# Mutating a nanobody against a Streptomyces alpha-amylase inhibitor

The starting design is a 121-residue nanobody that rests its CDR2, CDR3 and part of its framework against the strands and loops of the target, an alpha-amylase inhibitor from Streptomyces. All structures and binding effects here are inferred by computation, and none has been observed experimentally.

Target sequence: MRRFMRSTIVVSVAALAVAASGSAQAESQDDAGSRLAAPDCVTFSADWRYTFVTNDCSDTLTVKVVYRDGTDVPCRLAPPKALITFPGYGTSGNEVLGVDVC

Starting nanobody: EVQLVESGGGTVQPGGSLRLSCEVSGTSVSILVVGWDRQAPGKQRELVATIFTDGELDYADSVKGRFAISRDKDKNTVYLEMNNLKPEDTAVYYCDVPWQRLRRTAIGGSWGQGTQVTVSS

The predicted pose of the binder on its target:
């Protein structure tokens, strides 16, 4: 079962005035449970051909690279001290934005 | 040490087919990320295809549907099957293996000398 229904949760609950006093939803739409940036001990280096991700944390993590154009890549397991490889940003104006924990 | 030997290049007419081979020695191909790049005269080097350790494939848009990358563990070789070749596919093609590190072992960081593919009528 791999669906997140509620990733669209956000709109609205906080500050609700019917009209919307519930601005907690305006907190950007990144729930802690839906998307988490990798810890600082996870680093990356990207070029047009590859994105290299290094896990210098003490724990094994499952991570994925985030791209500006929304390219979806599978989550990959990164044990401590591993360097694992993802697609680069290519030559069509894409960009690597960072690494998330899955 | 990982070593790579490309072969299979040549001259073909438009619409033709070629299969490039990248024979790997020094380690098992099944634990590597392997890519094919190409560079035509006067152009930037571009990524053509990649096969990742989990079997995911990535292709440049210009070759999707025409090229296929695959891995043969018995021959320790990665193939690039190129079909419906066009003049703009003319380039030197390179096989490469980027660095990776699992536990305490660093492997990769190698590329071949390239093989010429020429598509001309």

Numbering runs sequentially along each chain, with no antibody scheme, and all mutations are in the binder. Binder D37 and D96 form salt bridges with target R49, and binder D54 with target R76. Binder F52 lies against target R76, T85, F86 and P87, while binder P98 meets target Y50 and F52. The starting design is the first running best.

## F52Y/D96R/R101I

What happens when CDR2 gains a hydroxyl and two CDR3 charges change?

Prediction: Computed binding goes down sharply, and no reliable pose emerges. Binder D96 paired with target R49 and hydrogen-bonded to Y50, so arginine here plausibly brings repulsion. Binder R101's contacts with target K81 and L83 may also suffer, and the three effects cannot be separated.

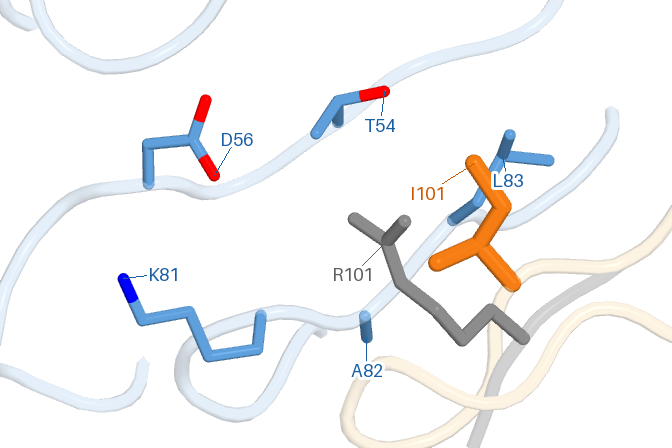
R101I overlaid on the earlier pose near target K81 and L83, with the old side chain gray, the new one orange and target residues blue. Dashes in these pictures mark polar contacts in a single prediction; only those that persist from model to model count as bonds in the text.

## T50L

How does leucine fare at this CDR2 position?

Prediction: The variant ranks worse. Binder T50 only grazed target Y50, and with leucine the pose is uncertain. A larger side chain without a hydroxyl may fit poorly here.

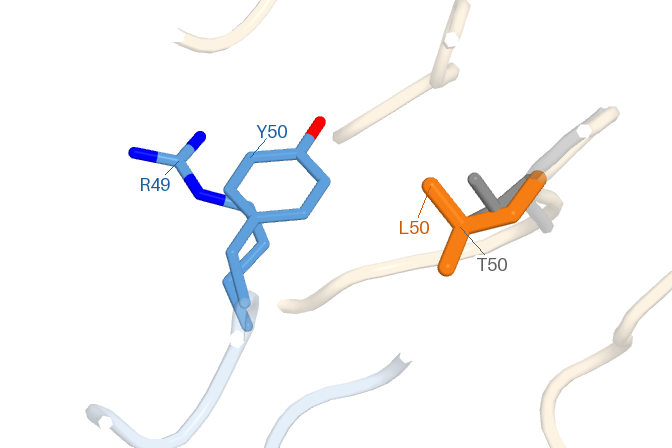
T50L beside target R49 and Y50.

## V34T/G35R

What do two polar side chains do in CDR1?

Prediction: Predicted affinity decreases greatly. Both original residues brushed target Y50, and the variant has no dependable placement. Arginine may crowd the space glycine left open and repel target R49, though V34T could contribute.

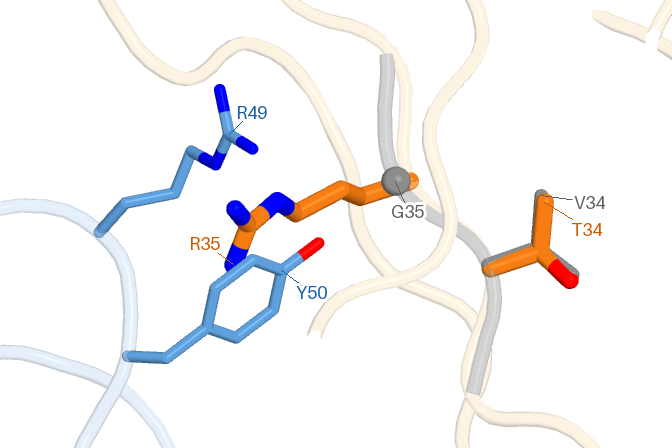
V34T/G35R overlaid on the earlier pose near target R49 and Y50.

## D54L/D58A/D96G

What follows from replacing three aspartates?

Prediction: The predicted effect is strongly negative, with no trustworthy pose. Binder D54 and D96 paired with target R76 and R49, while D58 only skimmed P87. Losing charge partners for both arginines is a likely cause.

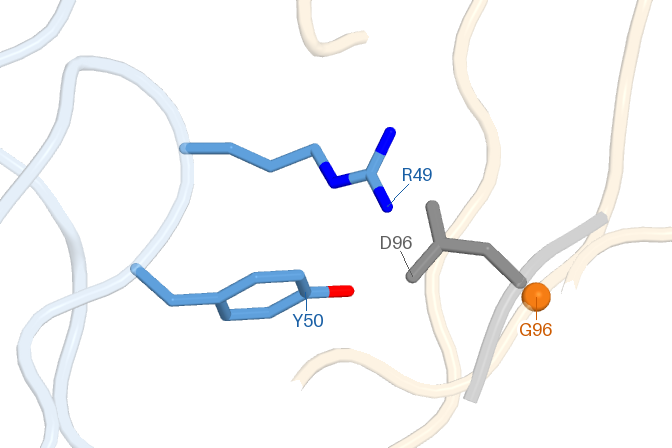
D96G overlaid on the earlier pose near target R49 and Y50.

## V34A/D54T

What about a smaller CDR1 residue with a threonine in CDR2?

Prediction: Computed binding is about unchanged, and the running best stays. Binder T54 rests against target R76 in place of the salt bridge, and A34 still grazes Y50. The binder moves, gaining contacts with target Y50 and W48 but losing hydrogen bonds from its D96 and R101. These changes may offset each other.

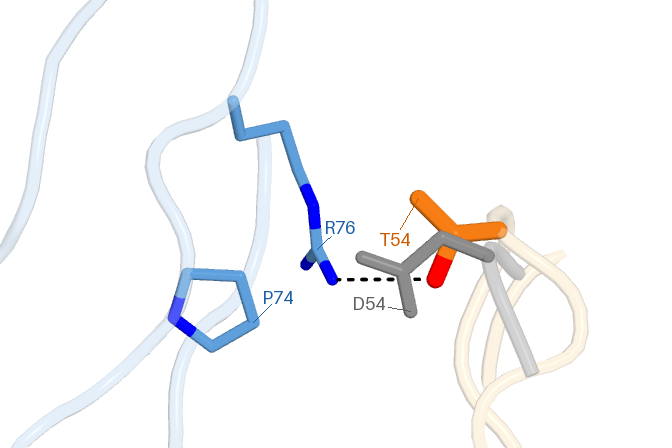
D54T beside target P74 and R76.

## S28N/V34M

How do larger residues fare at these CDR1 sites?

Prediction: The pair is expected to hurt, and the pose becomes uncertain. Binder S28 had no consistent contact and V34 scarcely reached target Y50, so the contacts offer little explanation.

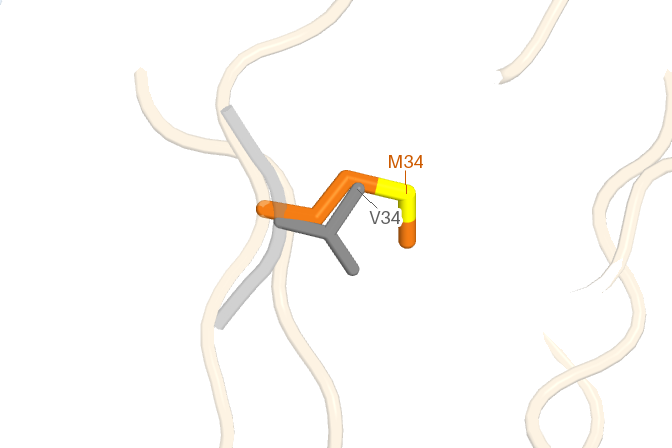
V34M, with no target residue close enough to draw.

## T53I/T105R

What comes of isoleucine in CDR2 and arginine in CDR3?

Prediction: Predicted affinity increases, and this variant becomes the running best. Neither position touches the target consistently before or after, so the contacts do not explain the gain.

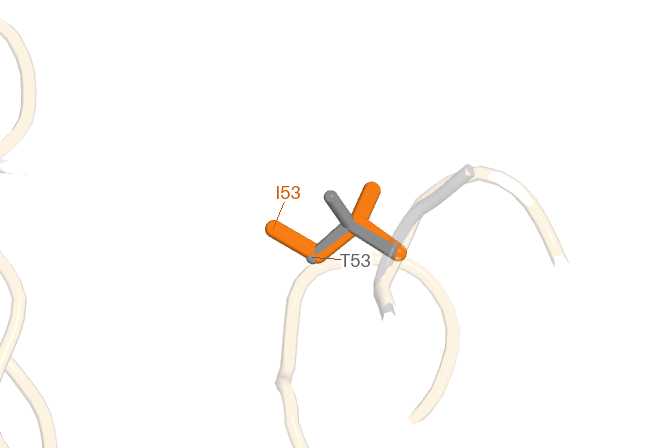
T53I, with the old binder overlaid on the new pose and no target residue close enough to draw.

## V33A

What does trimming this CDR1 valine do?

Prediction: The variant ranks worse. Valine lightly touched target Y50 and T85, and alanine keeps only Y50. As the binder resettles, its D96 gains a backbone hydrogen bond to target Y50, but its R101 loses bonds to the target backbone at K81 and L83, which may explain the decline.

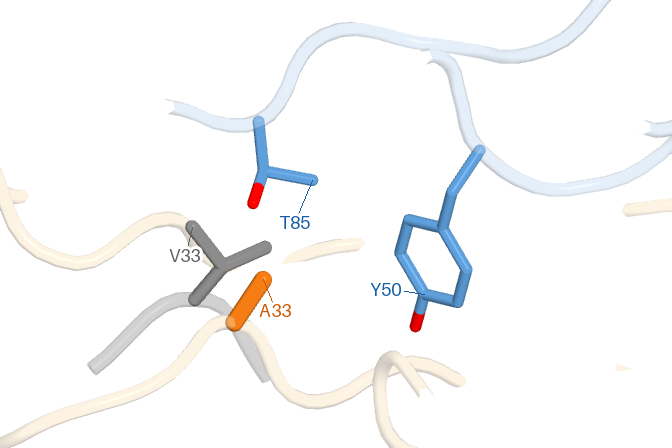
V33A beside target Y50 and T85.

## V33A/V34M/P98A

What if that alanine comes with a CDR1 methionine and a CDR3 alanine?

Prediction: Computed binding goes up, and all three mutations enter the running best. Binder A33 now sits against target Y50, A98 keeps proline's contacts with Y50 and F52, and M34 makes no steady contact. In the adjusted pose, binder L32 reaches target F52 and L83, and binder D37 reaches W48, though R101's backbone bonds are lost.

Since V33A alone ranked worse, the benefit depends on its companions. The smaller residues may let the binder settle closer to the target's aromatic rings.

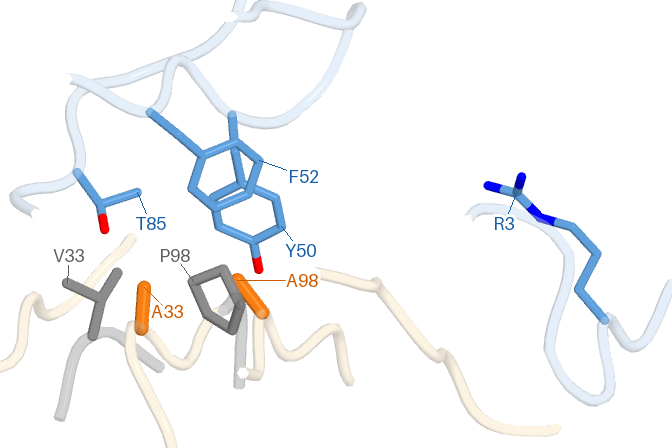
V33A/P98A near target Y50, F52 and T85.

## F52D/I107V

How does an acid in CDR2 fare alongside a shorter CDR3 side chain?

Prediction: The predicted effect is heavily negative. Binder D52 forms a salt bridge with target R76 but gives up phenylalanine's contacts with T85, F86 and P87. Binder V107 still meets target F52 and L83. The binder also shifts, breaking its D37 salt bridge to target R49. The new charge pair seems a poor trade for broad aromatic packing.

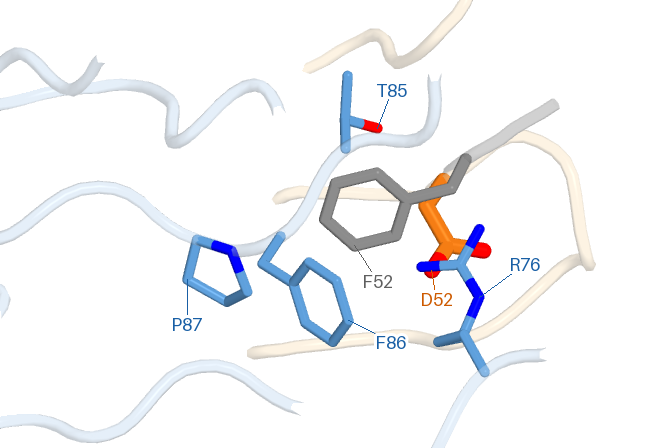
F52D among target R76, T85, F86 and P87.

## D54S

What happens with serine at this CDR2 position?

Prediction: Predicted affinity decreases steeply, and no reliable pose remains. Serine lacks the charge that paired binder D54 with target R76. Threonine was tolerated earlier, perhaps because its methyl group preserved some packing, although that variant had V34A and a different background.

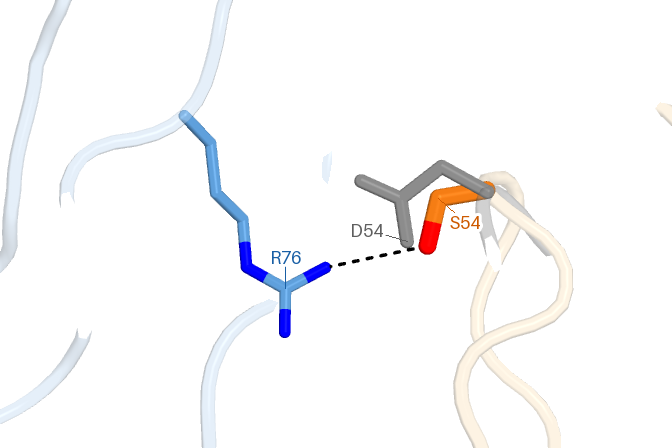
D54S beside target R76.

## F52Y/G108Q/S110F

What about tyrosine in CDR2 with two larger CDR3 residues?

Prediction: This variant ranks far worse. Binder Y52 keeps phenylalanine's partners, and positions 108 and 110 remain without steady contacts. The binder moves and its D96 loses a backbone hydrogen bond to target Y50, but that hardly explains so large a drop.

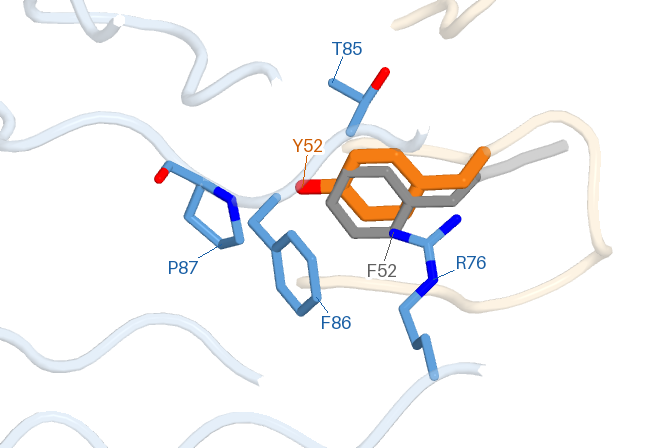
F52Y among target R76, T85, F86 and P87.

## Q100E

What does a negative charge do at this CDR3 site?

Prediction: The predicted effect is neutral, so the mutation is not kept. With some movement of the binder, glutamate lies against target L83, which glutamine only brushed. Its charge finds no partner.

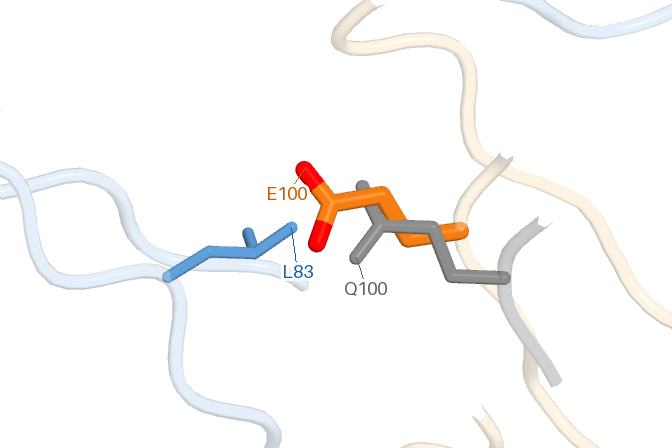
Q100E beside target L83.

## L32P/G35S/A98N

What follows from these changes across CDR1 and CDR3?

Prediction: They are expected to hurt badly, and the pose cannot be trusted. Binder L32 and A98 made nonpolar contacts across target Y50, F52 and L83, and G35 grazed R49 and Y50. Proline may distort CDR1, while the polar replacements may suit this close fit poorly.

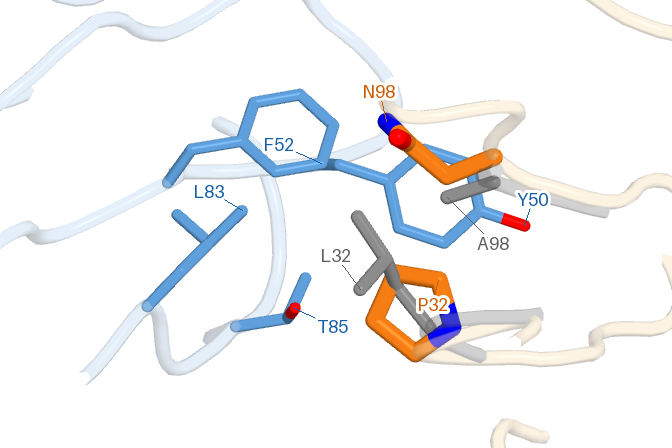
L32P/A98N overlaid on the earlier pose near target Y50, F52, L83 and T85.

## G109I

How does isoleucine fare in place of this CDR3 glycine?

Prediction: The mutation is expected to help, and it joins the running best. Glycine had no steady contact, whereas isoleucine reaches target D47, Y50 and F52, probably covering exposed aromatic surface. After a shift, binder T50 and F52 also meet target Y50, and binder W111 meets W48. These gains apparently outweigh binder D37's lost packing with target R49 and D96's lost backbone bond to Y50.

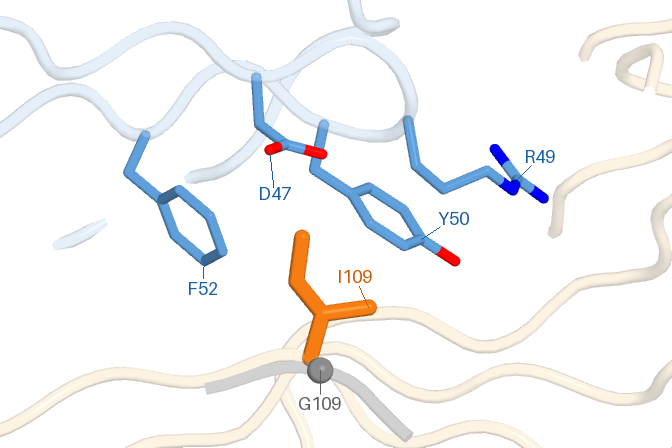
G109I among target D47, R49, Y50 and F52.

## T50M/I107W/G108P

What do two bulkier residues and a proline do?

Prediction: Computed binding goes far down. Binder M50 touches target R49, Y50 and P87 but loses threonine's hydrogen bond to R49. Binder W107 adds target T54, and P108 loses glycine's light touch on target F52. Despite new backbone bonds elsewhere, binder L32 parts from target T85 and Q100 from L83. Crowding or loop strain may be responsible.

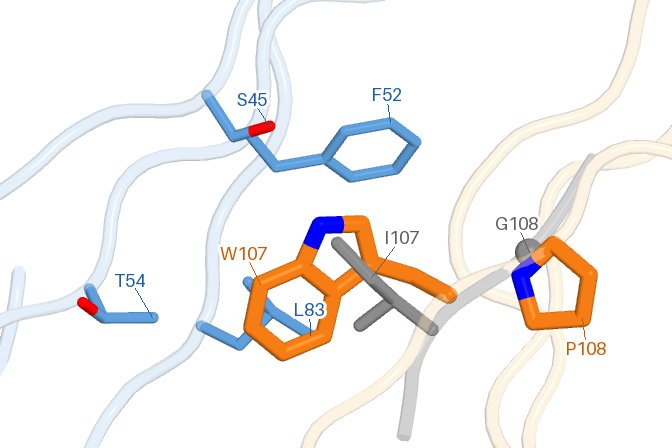
I107W/G108P near target F52, T54 and L83.

## V97I/G108Q

What about enlarging these two CDR3 residues?

Prediction: Predicted affinity decreases. Binder I97 grazes target Y50 as valine did, while Q108 loses glycine's slight contact with target F52. The binder's L32 and Q100 again lose target T85 and L83. Every variant replacing G108 ranks worse, hinting that the loop needs its flexibility, though it is never mutated alone.

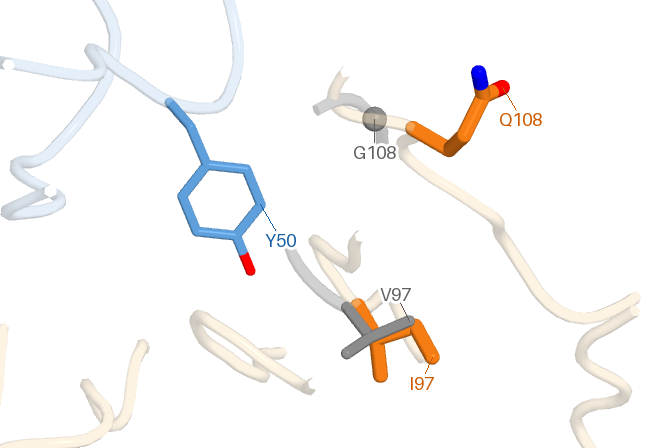
V97I/G108Q near target Y50.

## T50S

What does removing this threonine's methyl group do?

Prediction: The variant ranks about level, leaving the running best in place. Serine keeps the hydrogen bond to target R49 but loses contact with Y50, while binder G35 gains a backbone bond to Y50. Given the leucine and methionine variants, a small hydroxyl-bearing residue seems to suit this site.

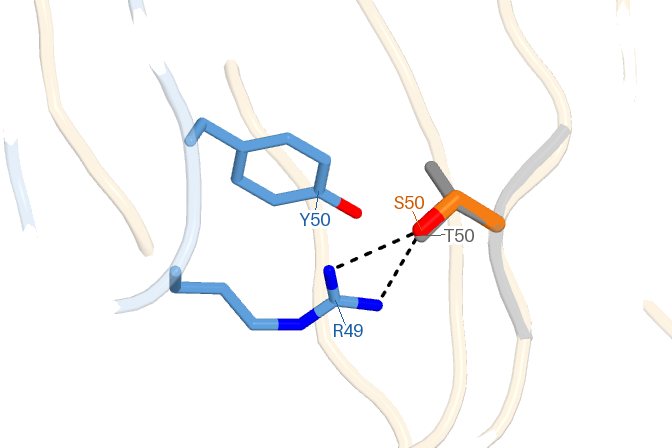
T50S beside target R49 and Y50, with the old binder overlaid on the new pose.

## The final design and what the target wants

The overall best carries V33A/V34M/T53I/P98A/T105R/G109I. It ranks far better than the start in predicted binding, and its modelled interface is confident.

Final nanobody: EVQLVESGGGTVQPGGSLRLSCEVSGTSVSILAMGWDRQAPGKQRELVATIFIDGELDYADSVKGRFAISRDKDKNTVYLEMNNLKPEDTAVYYCDVAWQRLRRRAIGISWGQGTQVTVSS

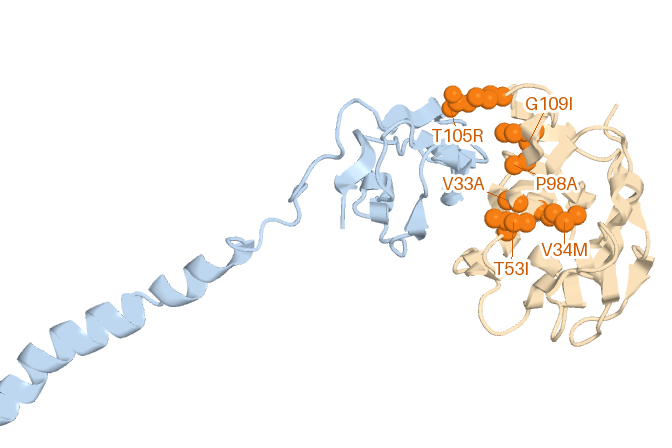
The final complex, with the target pale blue, the binder pale orange and side chains that differ from the start as orange spheres.

The predictions favor acidic partners for the target's arginines: binder D37 and D96 for R49, and D54 for R76. Binder R105 also pairs with target D56 in the final model, though its own contribution is untested.

They favor nonpolar cover for target Y50, F52 and L83, supplied by binder L32, I107 and I109, with small alanines at 33 and 98 as part of a combination. I109 is the one gain traced to a single mutation. Binder F52 provides an aromatic face for target R76 and T85 through P87, while framework L47 and W111 cover target W48 and R49. Binder position 50 suits threonine or serine.

The predictions argue against serine at binder position 54 and bulk at 50. With less certainty, because these mutations came in groups, they also discourage replacing the binder's G35, F52, D96 or G108.